# Antibody substitutions against a LuxR-type helix-turn-helix protein

Our target was an HTH luxR-type domain-containing protein from Burkholderiaceae.

Target sequence: MHVGNSTGRHRPKALPSVHSPPAKASLSARELTIAQLVISGRSSKEIAKALAISPATVRKHRENIFRRVGVHSAVQLSVWWSQP

Starting antibody Fv, numbered sequentially along each chain: VH: QVQLLESGAVLARPGTSVKISCKASGFTFSRYAMHWVKQRPGQGLEWIGGNYIAFGRTMYDPKFQGRVTITADTSTSTVFMELSSLRSEDTAVYYCARGNIFSNDYWGQGTLVTVSS VL: DIQMTQSPSSLSASVGDRVTITCKASQDVFNFLSWYQQKPEKAPKSLIYYASRLADGVPSRFSGSGSGTDYTLTISSLQPEDFATYYCLQIFFLLATFGGGTKVEIK

Here is the predicted structure of the unmutated complex.
Amino acid sequence: MHVGNSTGRHRPKALPSVHSPPAKASLSARELTIAQLVISGRSSKEIAKALAISPATVRKHRENIFRRVGVHSAVQLSVWWSQP
Amino acid sequence: QVQLLESGAVLARPGTSVKISCKASGFTFSRYAMHWVKQRPGQGLEWIGGNYIAFGRTMYDPKFQGRVTITADTSTSTVFMELSSLRSEDTAVYYCARGNIFSNDYWGQGTLVTVSS
Amino acid sequence: DIQMTQSPSSLSASVGDRVTITCKASQDVFNFLSWYQQKPEKAPKSLIYYASRLADGVPSRFSGSGSGTDYTLTISSLQPEDFATYYCLQIFFLLATFGGGTKVEIK
Repeated sequence: MHVGNSTGRHRPKALPSVHSPPAKASLSARELTIAQLVISGRSSKEIAKALAISPATVRKHRENIFRRVGVHSAVQLSVWWSQP
Repeated sequence: QVQLLESGAVLARPGTSVKISCKASGFTFSRYAMHWVKQRPGQGLEWIGGNYIAFGRTMYDPKFQGRVTITADTSTSTVFMELSSLRSEDTAVYYCARGNIFSNDYWGQGTLVTVSS
Repeated sequence: DIQMTQSPSSLSASVGDRVTITCKASQDVFNFLSWYQQKPEKAPKSLIYYASRLADGVPSRFSGSGSGTDYTLTISSLQPEDFATYYCLQIFFLLATFGGGTKVEIK
């Protein structure tokens, strides 16, 4: 899952990107659940209600998810989540 | 083109184990989930579990927890399902399917497992 | 765990009929619900994903709708090749559950 020094088979690039997003395996099960709900268009308050946690906790998880994935919006997260 | 090619039919005795395989090609294997789905003769579809390669996780329906093991070999792009302590109700067709966040978009041809005394 | 109740379990219809099949989830599945068609001795085929999006190559007579716990597959004008069994599937984060299926038979 680590984007390492593997050579050349994918898209003839010799080196991994400095800004490679973390592998999805780095997200916790709770974070992946929150990511899925963010992609569905739910607000932090709606997610908090669905998961029985505080909206502040949801916002913290959301910030962590965006930072770890390397995205800035729910739309970008949806693109990252979707495989080609 | 995406292909999922399952291993051949199996005839097994009760109490034994079976391990079947699904070889994937035509896509980046590590980016997708690989699911196993059971269908008994004349019955509906039943999700067994999935190997979420990108997430490093394997999940099972509680009904199969403890008797089934799903693994993946990324070097051969192959997912496996092993079912132990076989009984007559395990006689079924077993499908592998490629999953994304939204759906199971490609399916193998199915593997018939027959458990007979 | 999320339970899926699909109805009806079977129906008889004629070519040209409008057919409606429903799935009810025991809790909100946030539109992470998909529909599949299965013909005898064949693997299932994806029809609809994310509640309402048509899978590639699926005729426009198929449509999906719904939200929350209630989801519907509609075939606007049934064709001879549409006699099959239909399944809904929810995949809400790493766990999945099929509905019981709906067999659509020729009247």

Every structure and binding effect you will meet here was predicted by computer, not measured in a laboratory.

## 1. VH A54V, VL F30P and VL F92V

We began with this triple change, which was predicted to hurt binding. No reliable pose emerged. VH A54, in CDR-H2, had only grazed the target, but VL F30 and F92, in CDR-L1 and CDR-L3, had both rested against target L37. Losing both rings may have uncovered that greasy patch, though we could not single out a culprit.

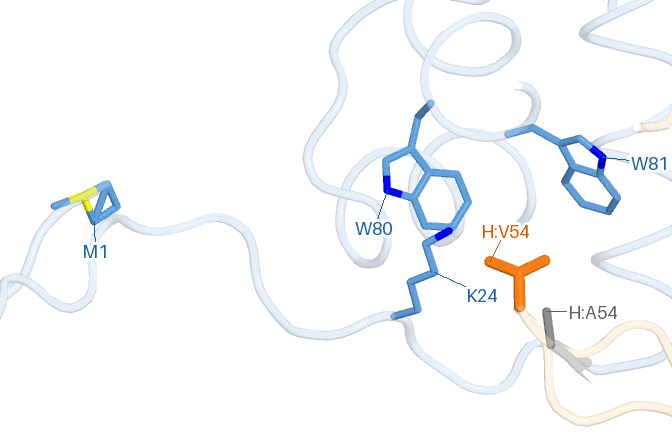
VH A54V near target M1, K24, W80 and W81, with the old side chain gray, the new one orange and target residues blue. Each close-up shows one of several predicted models, with close polar atoms joined by dashes; the text follows the consensus of the predictions, so the two can differ.

## 2. VH G56P and VL F30N

For this mutant, predicted binding was roughly preserved. VH P56 in CDR-H2 only brushed the target, like the glycine before it. In a shifted pose, VL N30 kept target L37, lost A50 and hydrogen-bonded to R42 instead of packing against it. Perhaps the polar bond offset the lost packing. We still had the starting design as our best.

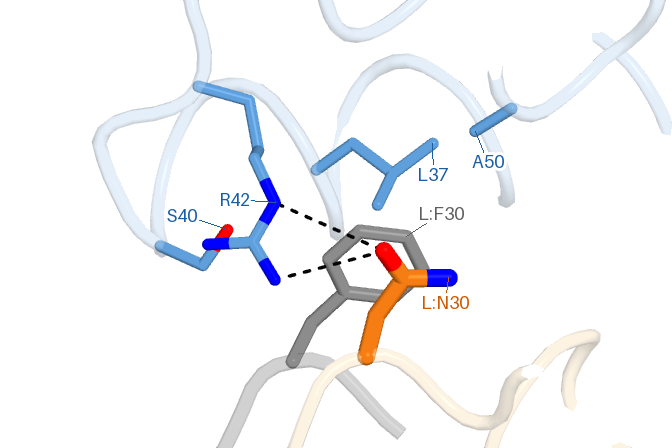
VL F30N with target L37, S40, R42 and A50.

## 3. VL Y50N and VL F93W

Under these substitutions, the predicted affinity hardly moved. The pose shifted, and VL N50 in CDR-L2 gave up the tyrosine's contact with target S40. VL W93 in CDR-L3 lost target A29 but kept T33 and its backbone hydrogen bond to Q36. Neither lost contact seemed essential at this stage, and neither substitution was kept.

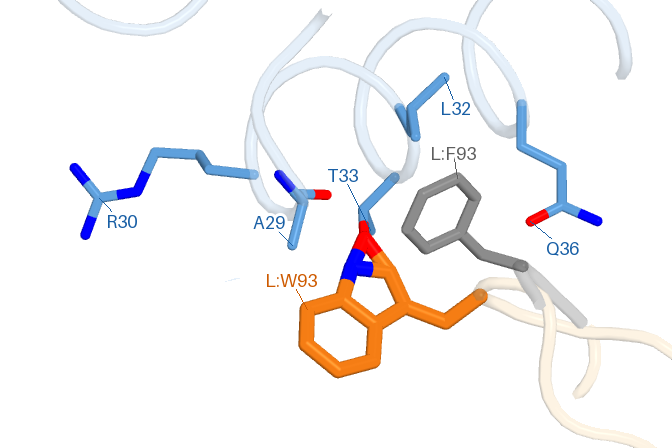
VL F93W with target A29, L32, T33 and Q36.

## 4. VH I53V and VL I91Y

This change was about neutral for predicted binding and was not retained. VH I53 in CDR-H2 had scarcely reached target M1, and valine made no lasting contact. Although the pose moved, VL 91 in CDR-L3 still hydrogen-bonded to target Q36. Notice that this bond came from the binder's backbone, which probably explained why a very different side chain was tolerated.

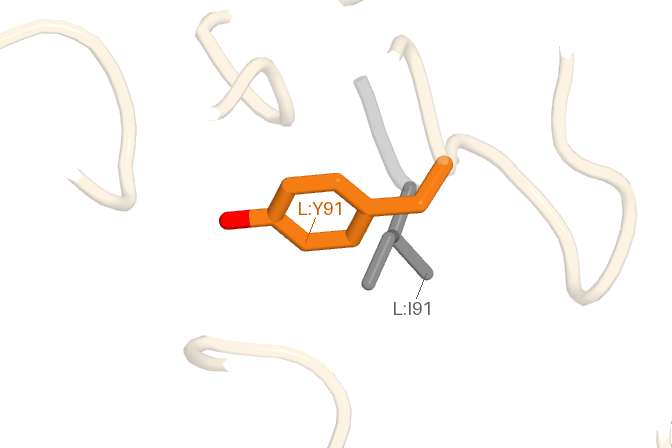
VL I91Y, with no target residue near enough to be drawn.

## 5. VH F55L, VH I101T and VL I91F

With this mutant, predicted binding diminished, and the complex could not be modelled with confidence. VH F55 had lain against target K24, L32 and W81, and VH I101, in CDR-H3, against Q36, I39 and W81. Since VL 91 had just accepted a ring, the likelier trouble was shrinking the hydrophobic side chains around target W81.

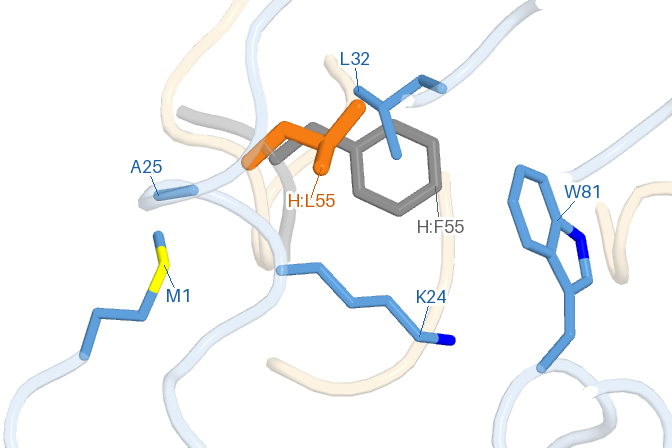
VH F55L, laid onto the earlier design's pose, with target K24, A25, L32 and W81.

## 6. VL F30L and VL L94Q

Under this pair, the predicted affinity rose sharply. VL L30 kept target A50 and hydrogen-bonded to R42 through its backbone. In CDR-L3, VL L94 had made no stable contact, whereas glutamine touched target A29 and hydrogen-bonded to T33.

The whole pose moved, giving up some packing on target A29 and Q36 but adding backbone hydrogen bonds from VH R31 to target S82 and from VH F55 to target L27. The gain may have come from this reseating as much as from either side chain. This became the best design so far.

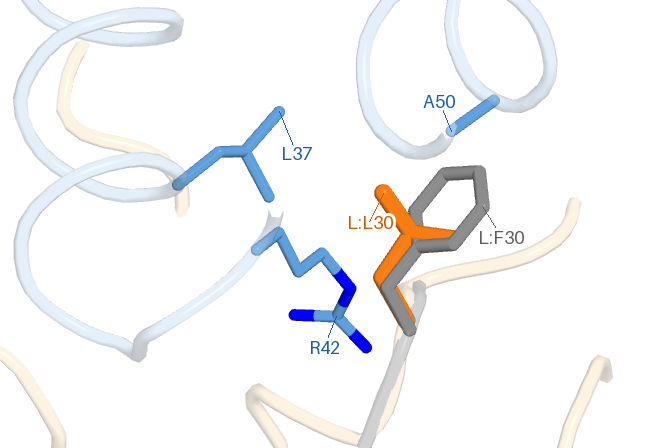
VL F30L with target L37, R42 and A50, the old binder laid onto the new pose.

## 7. VL I91L and VL F93Y

This change was predicted to be essentially neutral, and we stayed with mutant 6. VL L91 kept the backbone bond to target Q36, while VL Y93, like phenylalanine, only skimmed T33 and Q36. Farther away, VH R31 lost its hydrogen bonds to target V79 and S82, at no evident cost.

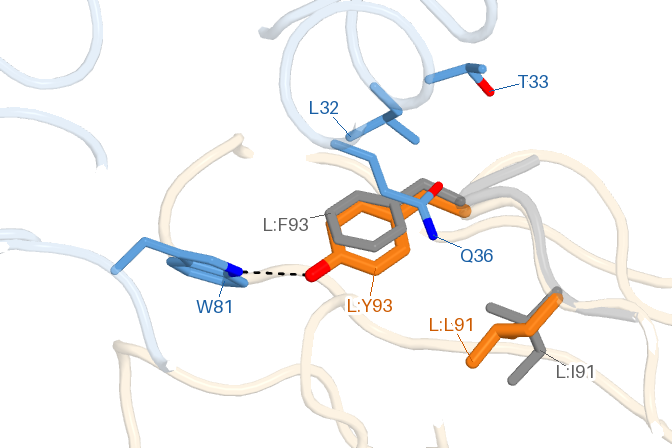
VL F93Y and I91L with target L32, T33, Q36 and W81.

## 8. VH A54Y, VH G56L and VL I91S

In this mutant, predicted binding was enhanced. Both small CDR-H2 residues had been at the edge of contact; now VH Y54 packed against target W80, and VH L56 against K24. VL S91 retained the backbone bond to target Q36. CDR-H3 added packing on target Q36 and I39, while VH R31 traded its bonds to target V79 and S82 for one to W80. Filling space beside CDR-H2 plausibly helped, and all three substitutions were carried forward.

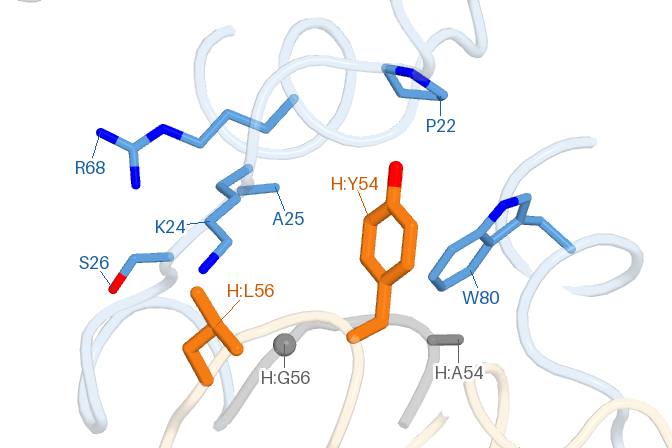
VH A54Y and G56L with target P22, K24, S26 and W80.

## 9. VH Y52F, VL F32Y and VL Y50R

Under these substitutions, the predicted affinity fell steeply, leaving no credible pose. VH Y52 had contacted target L32, and VL F32 had covered Q36, L37 and S40. VL Y50 had by now acquired a hydrogen bond to target R42. Arginine there would put like charges together, one possible explanation, although either hydroxyl change could also have mattered.

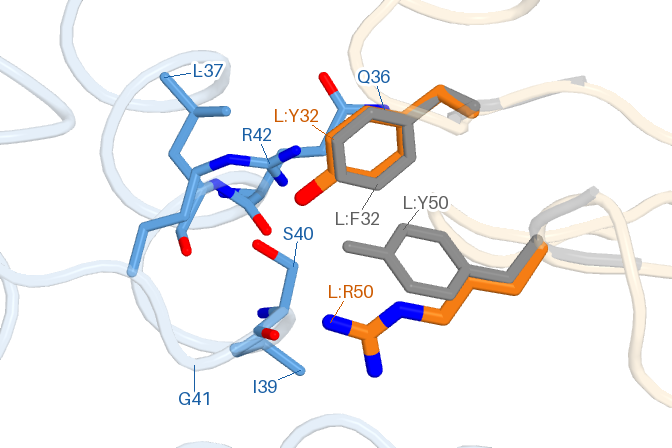
VL F32Y and Y50R, laid onto the earlier design's pose, with target Q36, L37, S40 and R42.

## 10. VH Y32F and VH R57E

This change was predicted to hurt binding badly, and no dependable pose was found. VH Y32, in CDR-H1, had leaned on target S82, and VH R57, in CDR-H2, on S28 and L32. Glutamate reversed the charge and shortened the reach at VH 57, but we could not separate that from the missing hydroxyl at VH 32.

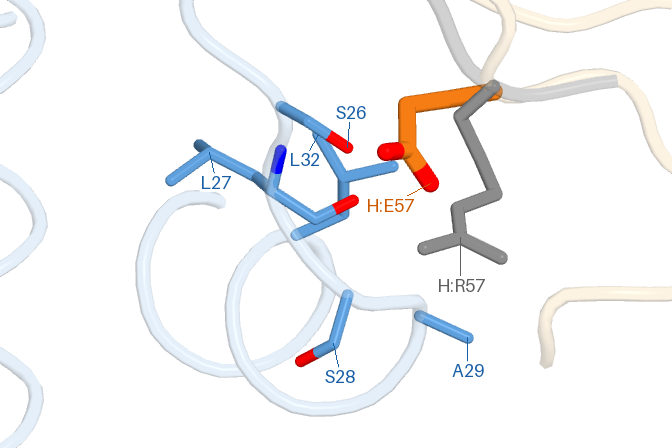
VH R57E, laid onto the earlier design's pose, with target S26, L27, S28, A29 and L32.

## 11. VH F55Y and VL L30F

For this mutant, predicted binding was greatly diminished. VH F55 had nestled among target L27, L32, V69, W80 and W81; in a shifted pose, tyrosine kept only L32 and W81. Such a nonpolar pocket would be expected to resist a hydroxyl. Meanwhile, VL F30 regained its original packing but lost the backbone bond to target R42, so the reversion may have contributed.

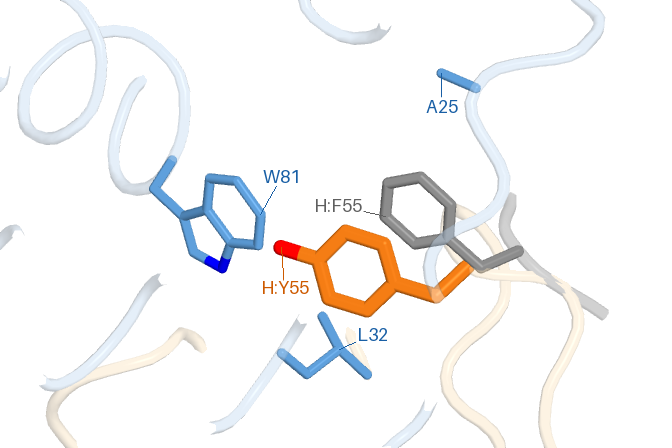
VH F55Y with target A25, L32 and W81, the old binder laid onto the new pose.

## 12. VH Y32I, VH R57Y and VL Y50F

Under this trio, the predicted affinity moved downward. The pose shifted, and VH I32 lost target S82. VH Y57 kept target L32 and exchanged S28 for A29, which VH M59 no longer touched. VL F50 still met target S40 but, lacking a hydroxyl, could not hydrogen-bond to R42. Any of these losses might have counted, and mutant 8 remained the best design so far.

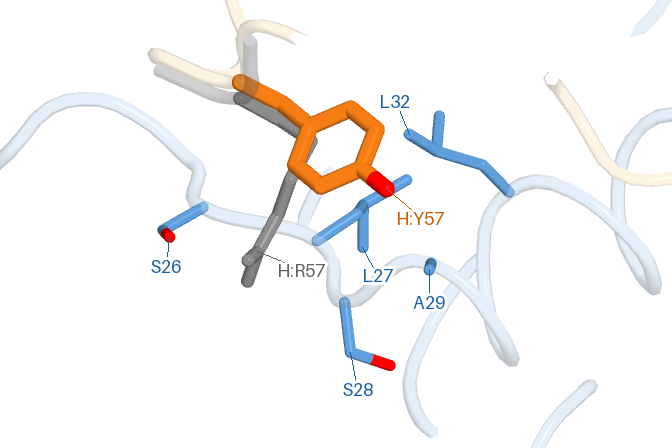
VH R57Y with target S26, S28, A29 and L32.

## 13. VH Y32S, VH F102Y and VL F92V

This change was predicted to help binding, yet all three positions made less contact. VH S32 left target S82 and just grazed Q83. In CDR-H3, VH F102 had packed against target I39, S40, Q83 and P84, while tyrosine only brushed I39 and S40. VL V92 let go of target T33 and L37. The contacts did not explain the gain, but this became the best design so far.

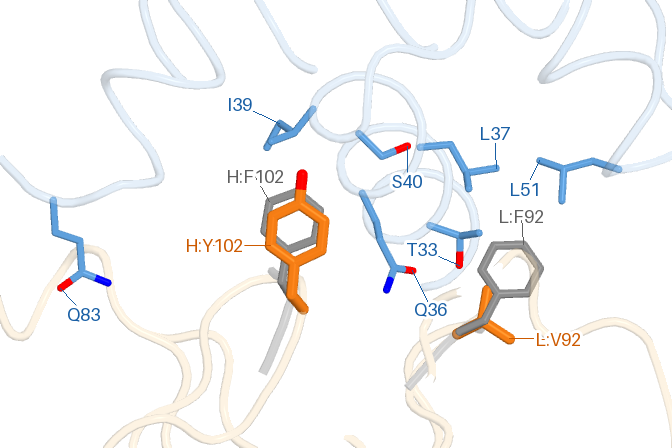
VH F102Y and VL F92V with target T33, Q36, L37, I39, S40 and Q83.

## 14. VH R31G and VH S32Y

With this CDR-H1 mutant, predicted binding was enhanced. VH R31 had rested on target W80 and Q83; glycine instead hydrogen-bonded through its backbone to S82, against which the restored VH Y32 packed. As the pose shifted, VH S30 reached target W80, and VH Y54 gained V69 and a hydrogen bond to the P21 backbone. Removing the long arginine may have let the loop settle closer. Both substitutions were carried forward.

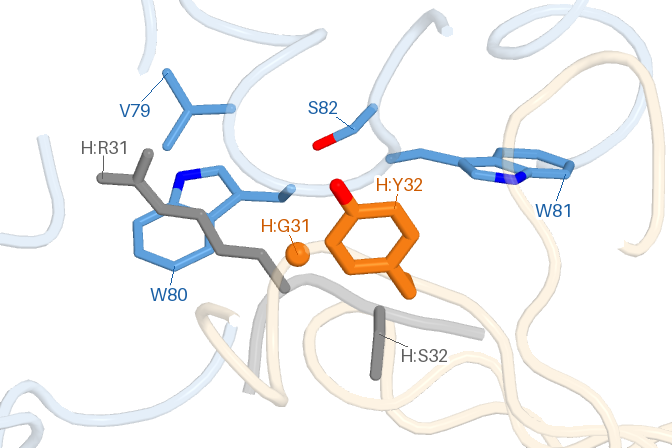
VH R31G and S32Y with target V79, W80, W81 and S82, the old binder laid onto the new pose.

## 15. VH Y32F and VH N100I

Under this pair, the predicted affinity dropped sharply, with no trustworthy pose. VH N100, in CDR-H3, had touched target P84 and bonded to W81 through its backbone; branched isoleucine may have disturbed that geometry. But recall that VH Y32F also appeared in mutant 10, so the tyrosine's hydroxyl beside target S82 remained a suspect.

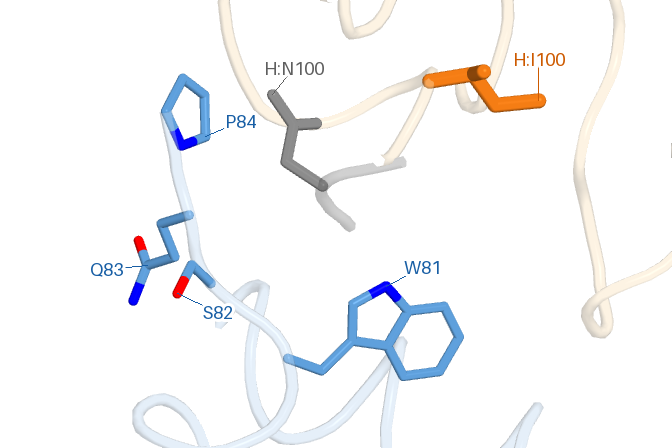
VH N100I, laid onto the earlier design's pose, with target W81, S82, Q83 and P84.

## 16. VH S30F, VH L56Y and VH I101A

This change was predicted to hurt binding severely. The new rings added contacts: VH F30 with target S20 and P21, and VH Y56 with A25 and, by a backbone bond, S26. However, VH A101 lost isoleucine's packing on target I39, S40 and Q83 and its backbone bond with S82. VH Y54 and R57 also lost hydrogen bonds to target P21 and S26. Extra contact at the rim apparently could not compensate.

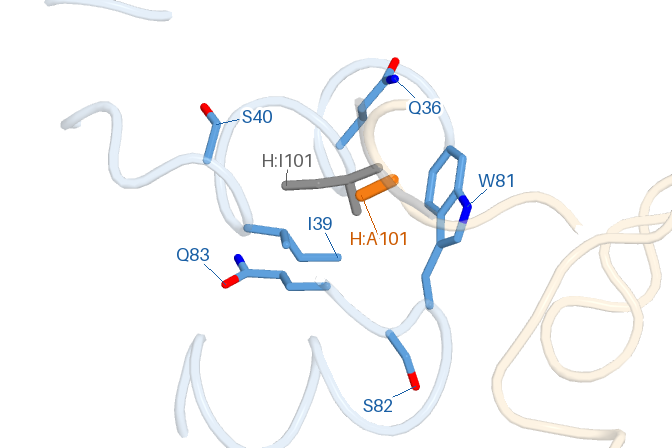
VH I101A with target Q36, I39, S40, W81, S82 and Q83.

## 17. VH Y54Q, VL Y50D and VL F93S

For this mutant, predicted binding was much diminished, and no convincing pose remained. Gone were the rings that had met target P21, P22, V69 and W80 from VH 54, and target T33 from VL 93. Aspartate at VL 50 might seem a natural partner for target R42, but any attraction was evidently insufficient.

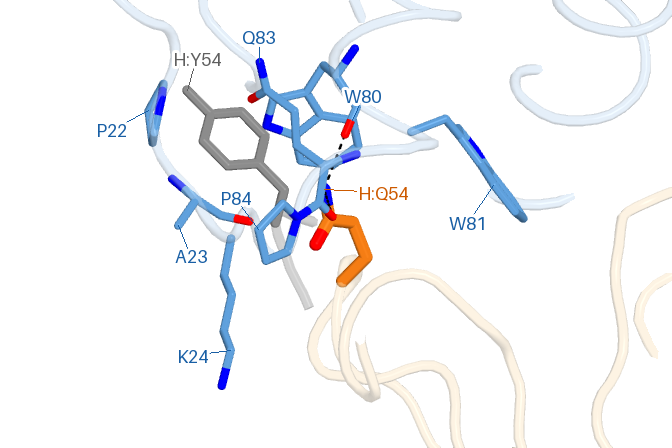
VH Y54Q with target P22, K24, W80 and W81.

## 18. VH F27W, VL F32W and VL F93S

Under these substitutions, the predicted affinity plunged, again without a reliable pose. VH F27, in CDR-H1, had no lasting target contact, so any effect was probably indirect. Tryptophan at VL 32 may have crowded target Q36, L37 and S40, while serine at VL 93 again removed the ring beside T33.

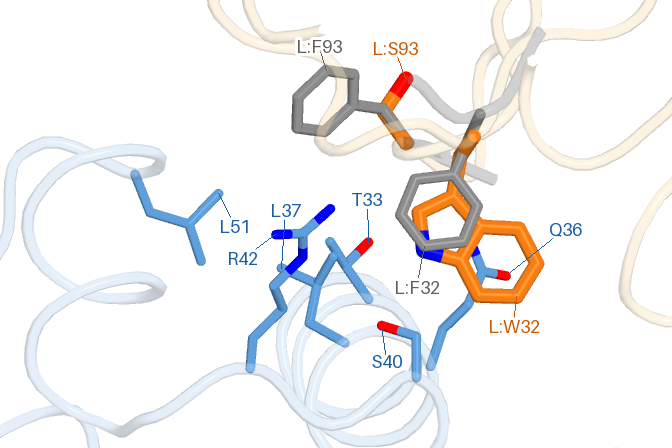
VL F32W and F93S with target T33, Q36, L37 and S40.

## What this target wants

The best design overall was mutant 14, with a confidently modelled interface and far better predicted binding than the start. It carried VH R31G, A54Y, G56L and F102Y, with VL F30L, I91S, F92V and L94Q.

Final sequence: VH: QVQLLESGAVLARPGTSVKISCKASGFTFSGYAMHWVKQRPGQGLEWIGGNYIYFLRTMYDPKFQGRVTITADTSTSTVFMELSSLRSEDTAVYYCARGNIYSNDYWGQGTLVTVSS VL: DIQMTQSPSSLSASVGDRVTITCKASQDVLNFLSWYQQKPEKAPKSLIYYASRLADGVPSRFSGSGSGTDYTLTISSLQPEDFATYYCLQSVFQLATFGGGTKVEIK

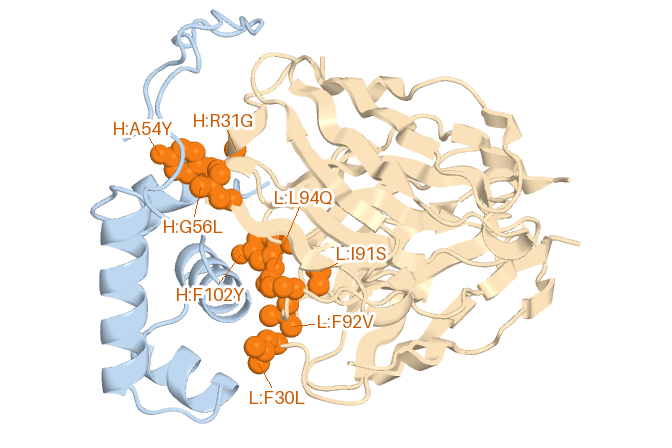
The whole final complex, target pale blue and binder pale orange, with side chains that differ from the start as orange spheres.

So what should you take away? No substitution was tested alone, so these preferences remain inferences. The predictions favored phenylalanine at VH 55 for the pocket of target L27, L32, V69, L77, W80 and W81. Around it, they favored tyrosine at VH 54 against target P21, P22 and W80, leucine at VH 56, and arginine at VH 57 for hydrogen bonds to target S26 and L27. Along the target's tail, they favored glycine and tyrosine at VH 31 and 32, asparagine at VH 100, and isoleucine at VH 101, bridging to target I39.

In VL, they favored leucine at 30 and phenylalanine at 32 over target L37, tyrosine at 50 for target R42, an aromatic at 93 by target T33, and glutamine at 94, which ended up hydrogen-bonding to target Q36. VL 91, working through its backbone, tolerated varied side chains.

The predictions argued against shrinking VH 55 or 101, adding a hydroxyl at VH 55, placing a purely nonpolar residue at VH 32, enlarging VL 32, and introducing charge at VL 50 or reversing it at VH 57.